The starting design is a helical minibinder of 83 residues that rests mainly on its first and third helices. Its target is flagellar assembly protein H from Cyanophyceae, or possibly one domain of it.

Target: MKPHDQFAKNYLEQLLSPLGIVEISKEVSDETRQIDLFFSPNPEPNPDYLGLLGRIVLNTVLIEPYRNPPNRSEIRNCLAKLLAILAELQRQAKRENQSYNNEDNSPRLWILSPSVGITVLEGFGAKLDPDWPEGVYFLPLLYRTAIIAINQLPVTAER

Starting binder: MTEEEAYNLLGNIAVAVANGDLKEYKRLVRKFIELDDSGMTEKEQLQYIKNYLEEDRAQMRGYKRLIGKPEEVVDENIEKFTS

A model of the two together, with the target as the first chain:
Amino acid sequence: MKPHDQFAKNYLEQLLSPLGIVEISKEVSDETRQIDLFFSPNPEPNPDYLGLLGRIVLNTVLIEPYRNPPNRSEIRNCLAKLLAILAELQRQAKRENQSYNNEDNSPRLWILSPSVGITVLEGFGAKLDPDWPEGVYFLPLLYRTAIIAINQLPVTAER
Amino acid sequence: MTEEEAYNLLGNIAVAVANGDLKEYKRLVRKFIELDDSGMTEKEQLQYIKNYLEEDRAQMRGYKRLIGKPEEVVDENIEKFTS
Repeated sequence: MKPHDQFAKNYLEQLLSPLGIVEISKEVSDETRQIDLFFSPNPEPNPDYLGLLGRIVLNTVLIEPYRNPPNRSEIRNCLAKLLAILAELQRQAKRENQSYNNEDNSPRLWILSPSVGITVLEGFGAKLDPDWPEGVYFLPLLYRTAIIAINQLPVTAER
Repeated sequence: MTEEEAYNLLGNIAVAVANGDLKEYKRLVRKFIELDDSGMTEKEQLQYIKNYLEEDRAQMRGYKRLIGKPEEVVDENIEKFTS
């Protein structure tokens, strides 16, 4: 078994567990794919003390942390996981005779990477957003996906 | 101890370092040494853990940045805890 990003998963679990339900290595789709971290926040969370991470986890999220920058195939696999969970949620709502039309409550995918290359960003159409810090790149709207290039994030001074 | 259990334990050791939690670090390192059946000596096990932390240093620093905290504390904790 290859080590996944075990520090990142364990750290995120510790930081997020007070704020909601964390599911590690959540299985999705018939292909037995696994989401590294699936997080469902408690009602009315107050995660301001977690900085950018707190902003990310205000709604249900899939988090895929990478120790090394993902290539295009790895990013496609992440997108496949998101799309599979969205399809499963839609099927589940239909089986329970419920309306699944609250797009604001649909999961979003966040790919956490040490860095990301311009060719990958352009290939996925990922762009900065003026309401978010440097290093946060959003794919086109309907993909509900962002890539965080951690090396580009603002540095926090000690005092 | 299975390979999966070992990687999870190493991940929690790194979390203790990131948190500056020396008591938890020592507890987890002792548990790693006690449960490891790889044939390593204790000296080799401690070096293995140190090498793992050095490989994870950049990631630990980056996650401090992600939560809006100073990242240099990671460097200080690694030096203090593994000395």

Both helices close around the target's F7 and Y11, while the end of the third meets the target's L50 to L53 and I150 to V155. All structures, and all verdicts on whether binding rises, falls or holds, come from computation rather than measurement. Each mutant is compared with the template, the best design so far, and replacements are always in the binder.

What does N19→D/Y52→Q do? N19 hydrogen-bonds to target Q14, and Y52 grazes target F7. The mutant is a better predicted binder and becomes the template. D19 keeps the hydrogen bond, and Q52 brushes target H4. Binder E72 and E76 no longer lie near target E158, which may ease repulsion, but neither replacement can be credited alone.

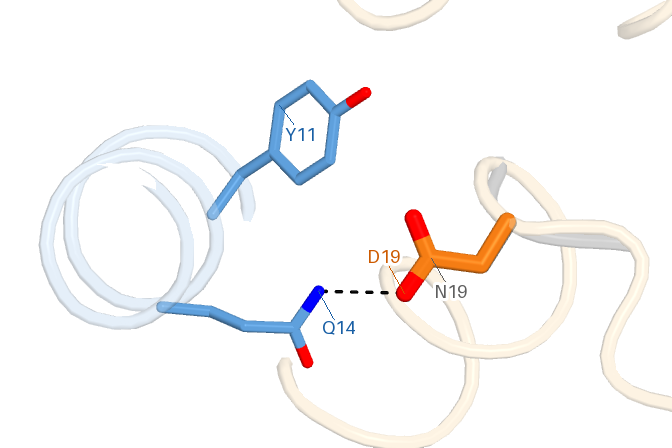
N19→D with target Y11 and Q14, showing the old side chain in gray, the new in orange and the target in blue. Here and below, any dashes link polar atoms that lie close in one sampled model; the description keeps to bonds found in a majority of the models.

How does E3→Q/Y7→E fare? In the template, E3 has no steady partner and Y7 lies against target P3. Predicted binding is essentially unchanged, so the template stays. Q3 skims target M1, and E7 skims target H4 and Q6, suggesting that this edge contributes little.

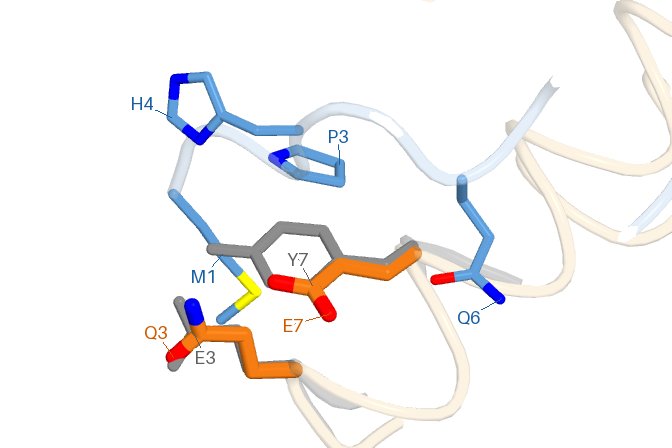
E3→Q/Y7→E with target M1, P3, H4 and Q6.

What follows from N8→S/A18→Y? N8 makes two hydrogen bonds with target N10, and A18 sits against target F7 and Y11. The pair is expected to reduce affinity and is dropped. S8 keeps only the backbone bond. Y18 gains a hydrogen bond to Y11, but binder D19 loses target Q14 and binder Y63 loses F7, so the large ring may displace its neighbors.

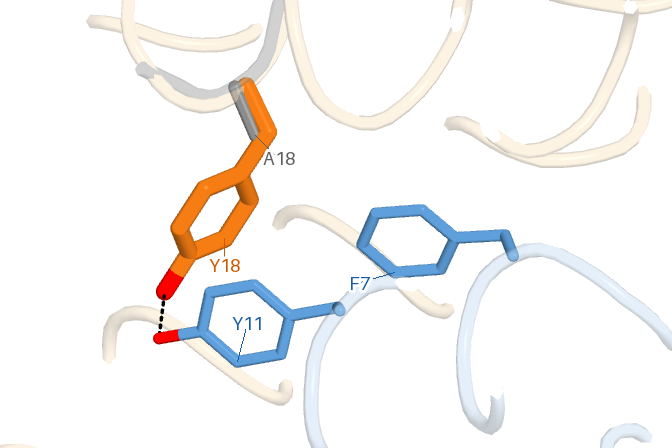
A18→Y with target F7 and Y11.

What happens with K64→M? K64 hydrogen-bonds to target Y11. The predicted effect is neutral, and lysine is retained. M64 rests against Y11 instead, so nonpolar contact seems able to stand in for the bond.

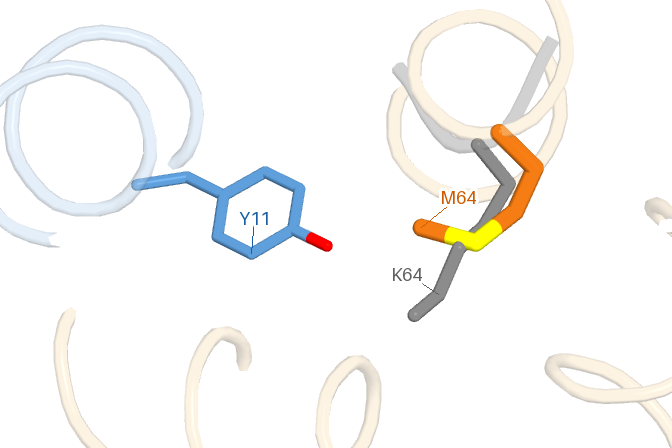
K64→M with target Y11.

What about Q52→Y/R65→K? Q52 hardly reaches target H4, whereas R65 hydrogen-bonds to the backbone of target I150, N151 and L153 and lies along L153 and P154. The change is computed to be unfavorable and is not kept. Y52 makes only glancing contacts. K65 bonds to the same three residues but loses P154, and binder G68 loses its bond to target T156. Arginine's broader tip may fit better, though undoing Q52 could also matter.

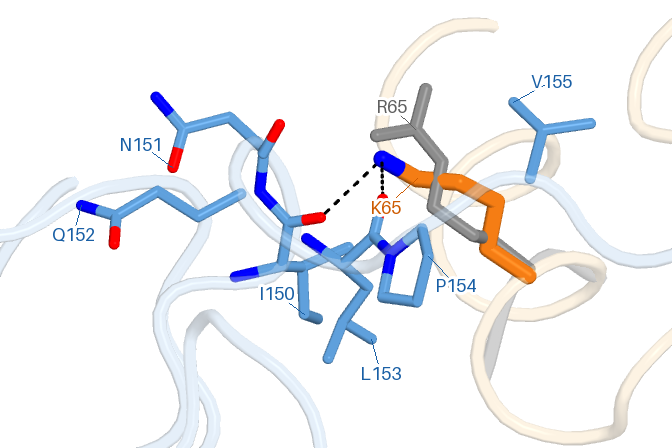
R65→K with target I150 through V155.

How does D56→I compare? In the template, D56 only grazes target H4, F7 and R67. This replacement is predicted to strengthen binding and is carried forward. I56 settles against F7, probably because a branched hydrocarbon suits the ring better than a carboxylate, which is costly to pull out of water.

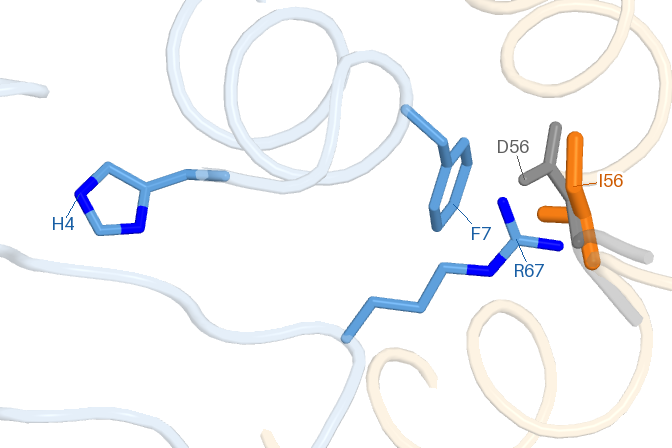
D56→I with target H4, F7 and R67.

What comes of A18→Y/R65→M? A18 contacts target F7 and Y11, and R65 holds the target backbone from I150 to L153. The mutant is a far poorer predicted binder and is discarded. No reliable binding arrangement emerges. Methionine cannot donate arginine's hydrogen bonds and tyrosine may crowd position 18, but their shares are unknown.

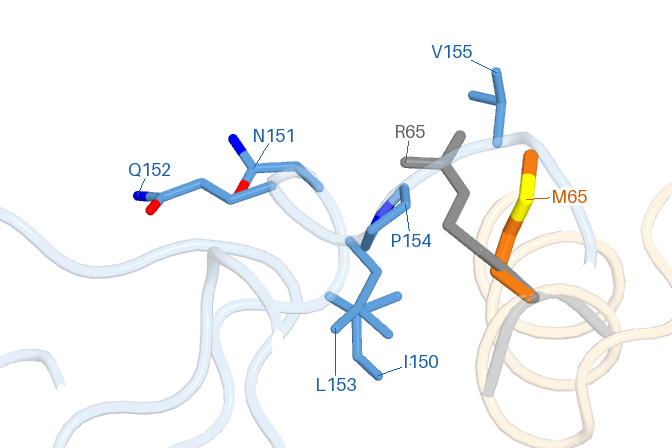
R65→M with target I150 through V155.

Where does I56→D/Q59→M lead? I56 touches target F7, and Q59 touches target F7 and R67. The predicted effect is negative, leaving the template as it is. M59 adds target D5 and P114 to its contacts. D56 forms a salt bridge with R67 but sits near the like-charged D5. Giving up isoleucine's contact with F7 plausibly outweighs these gains.

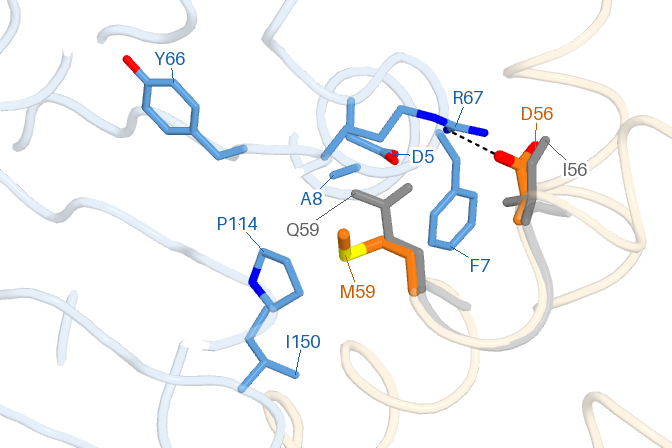
I56→D/Q59→M with target D5, F7, A8, Y66, R67, P114 and I150.

What is the effect of V15→Y/Q59→L? V15 nestles among target F7, N10 and Y11, while Q59 spans target F7 and R67. Together they are expected to reduce affinity sharply, and neither is kept. Y15 shifts to target Y11, Q14 and L15, and L59 keeps only F7. Binder A18, D19 and K64 each lose a contact, as though tyrosine were too bulky here.

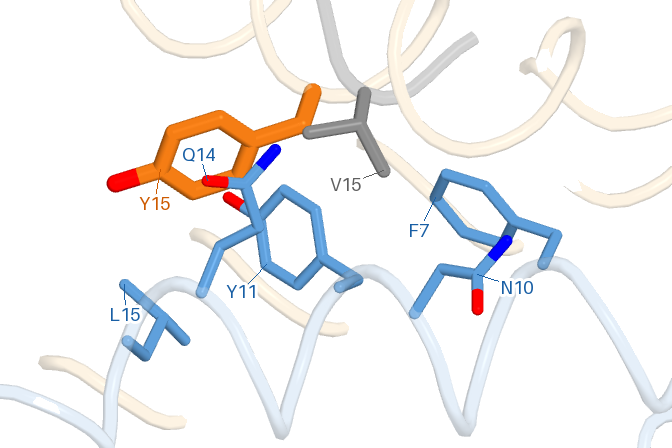
V15→Y with target F7, N10, Y11, Q14 and L15.

How does A14→R/I67→P turn out? A14 faces target F7, and I67 leans on target L50 and L53. Predicted binding weakens greatly, and the template stands. The complex cannot be modelled with confidence. Arginine may not fit beside F7, and proline, lacking a backbone NH, could distort the end of the third helix.

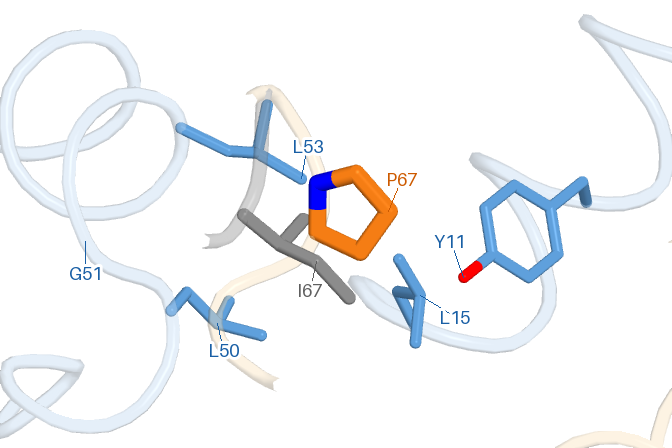
I67→P with target Y11, L15, L50, G51 and L53.

What does A18→V/Q59→E bring? A18 meets target F7 and Y11, and Q59 meets target F7 and R67. The pair is expected to enhance affinity and joins the template. Both residues keep their partners, and binder I56 now also reaches R67, although binder K64 loses its bond to Y11. Valine may fill the space more snugly, and glutamate may complement R67's charge, though no salt bridge appears. Either could explain the gain.

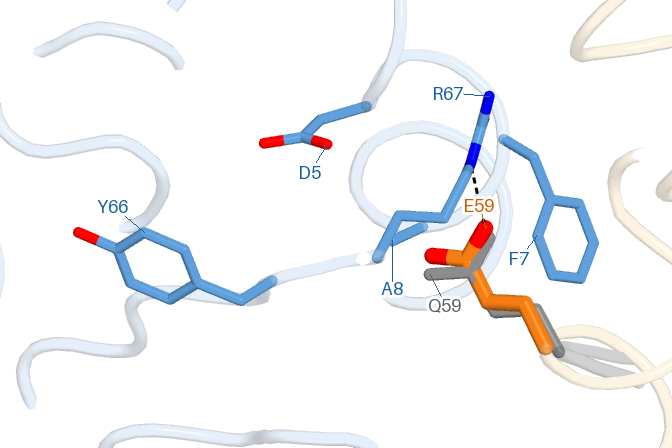
Q59→E with target D5, F7, A8, Y66 and R67.

What results from A14→K/E72→L? A14 touches target F7, and E72 sits near the like-charged target E158. The outcome is computed to be strongly unfavorable, so both are dropped. L72 removes the charge pairing but finds no steady partner. K14 still touches F7, while binder I56 and E59 lose target R67, hinting that a long side chain disturbs the fit around the ring.

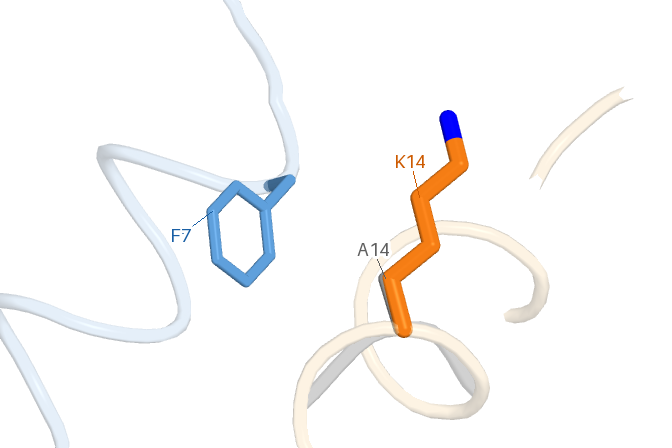
A14→K with target F7.

How does I67→F behave? I67 contacts target L50 and L53. This mutant is a much poorer predicted binder, and isoleucine stays. F67 keeps L53 but trades L50 for target Y11 and L15, and binder L66 loses its backbone hydrogen bond to L53. The ring apparently pushes the helix end out of position.

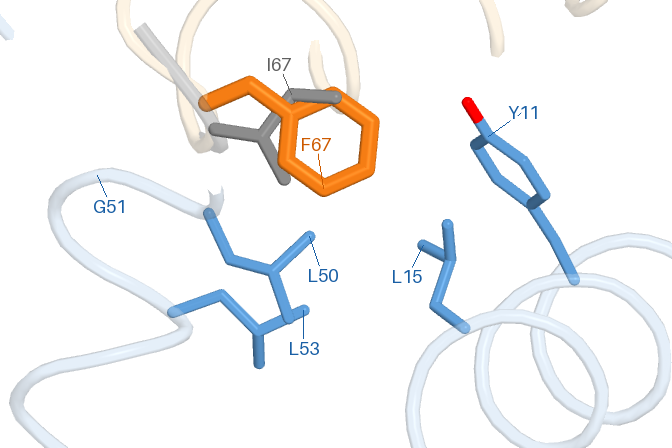
I67→F with target Y11, L15, L50, G51 and L53.

What happens with A14→G/V15→T? Both original residues lie against target F7, and V15 also meets target N10 and Y11. The pair is predicted to weaken binding and is set aside. G14 scarcely reaches F7, and T15 touches target Y11 and Q14 instead of F7 and N10. Less nonpolar cover for F7 is a likely cause, and glycine may also loosen the helix.

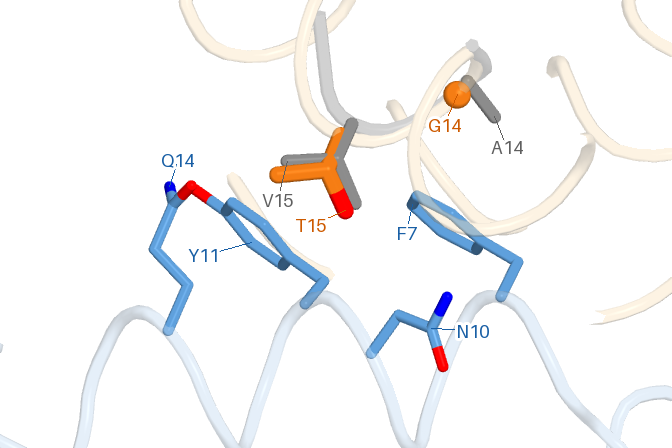
A14→G/V15→T with target F7, N10, Y11 and Q14.

What does A14→M do? Alanine's methyl group touches only target F7. The predicted effect is negative, so alanine remains. M14 keeps F7 and adds target H4, and binder E55 gains a hydrogen bond to H4. These contacts do not explain the loss, but the results at position 14 together suggest a space sized for alanine.

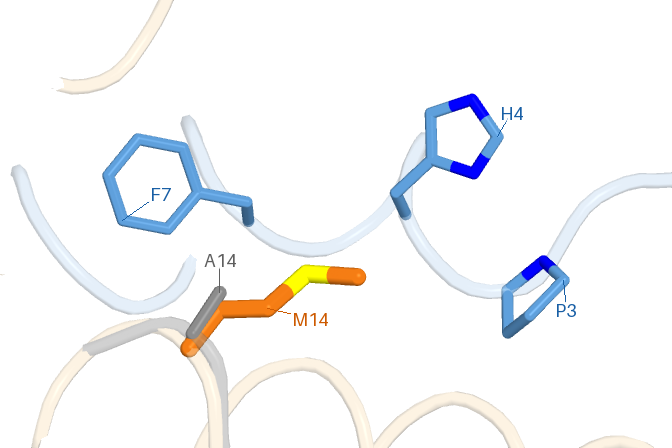
A14→M with target P3, H4 and F7.

How does V15→A/E71→Y fare? V15 contacts target F7, N10 and Y11, while E71 just brushes target V155. Affinity is expected to fall steeply, and the mutant is not adopted. It yields no dependable model of the complex. Trimming valine may leave a gap in the interface, although Y71 could contribute too.

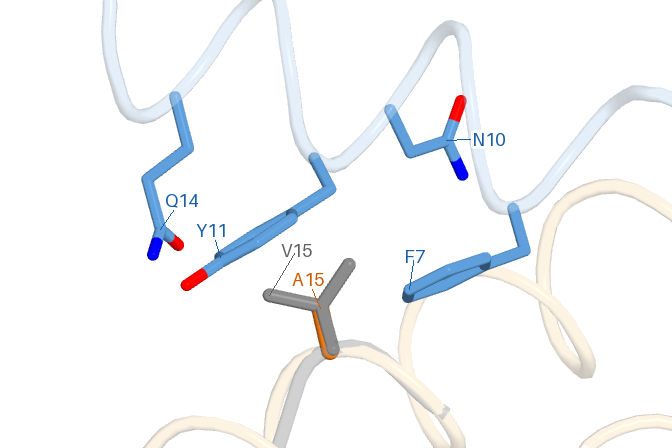
V15→A, overlaid on the template's pose, with target F7, N10, Y11 and Q14.

The best design overall carries A18→V/N19→D/Y52→Q/D56→I/Q59→E. It is a far better predicted binder than the start, and its interface is modelled with confidence.

Final binder: MTEEEAYNLLGNIAVAVVDGDLKEYKRLVRKFIELDDSGMTEKEQLQYIKNQLEEIRAEMRGYKRLIGKPEEVVDENIEKFTS

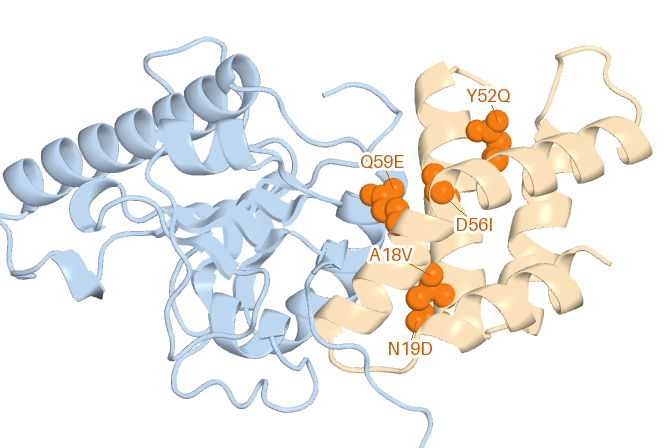
The final complex, with the target in pale blue, the binder in pale orange and side chains that differ from the start as orange spheres.

For this target, the predictions favor closely fitted nonpolar side chains around its F7 and Y11: alanine at binder position 14, valine at 15 and 18, and isoleucine at 56. Binder M60 and Y63 complete that patch but were never varied. The favored polar rim has binder N8 and N12 bonding to target N10, D19 bonding to target Q14, and E59 beside target R67. At the end of the third helix, the models favor arginine at 65 to bond to the target backbone, and isoleucine at 67 against target L50 and L53, with binder L66 keeping its backbone bonds. Binder positions 3, 7 and 64 appear tolerant.

The predictions argue against enlarging position 14, placing an aromatic ring at 67 or returning aspartate to 56. Less certainly, since they appear only in pairs, they also disfavor glycine at 14, tyrosine at 15 or 18, alanine or threonine at 15, methionine or leucine at 59, lysine or methionine at 65, and proline at 67.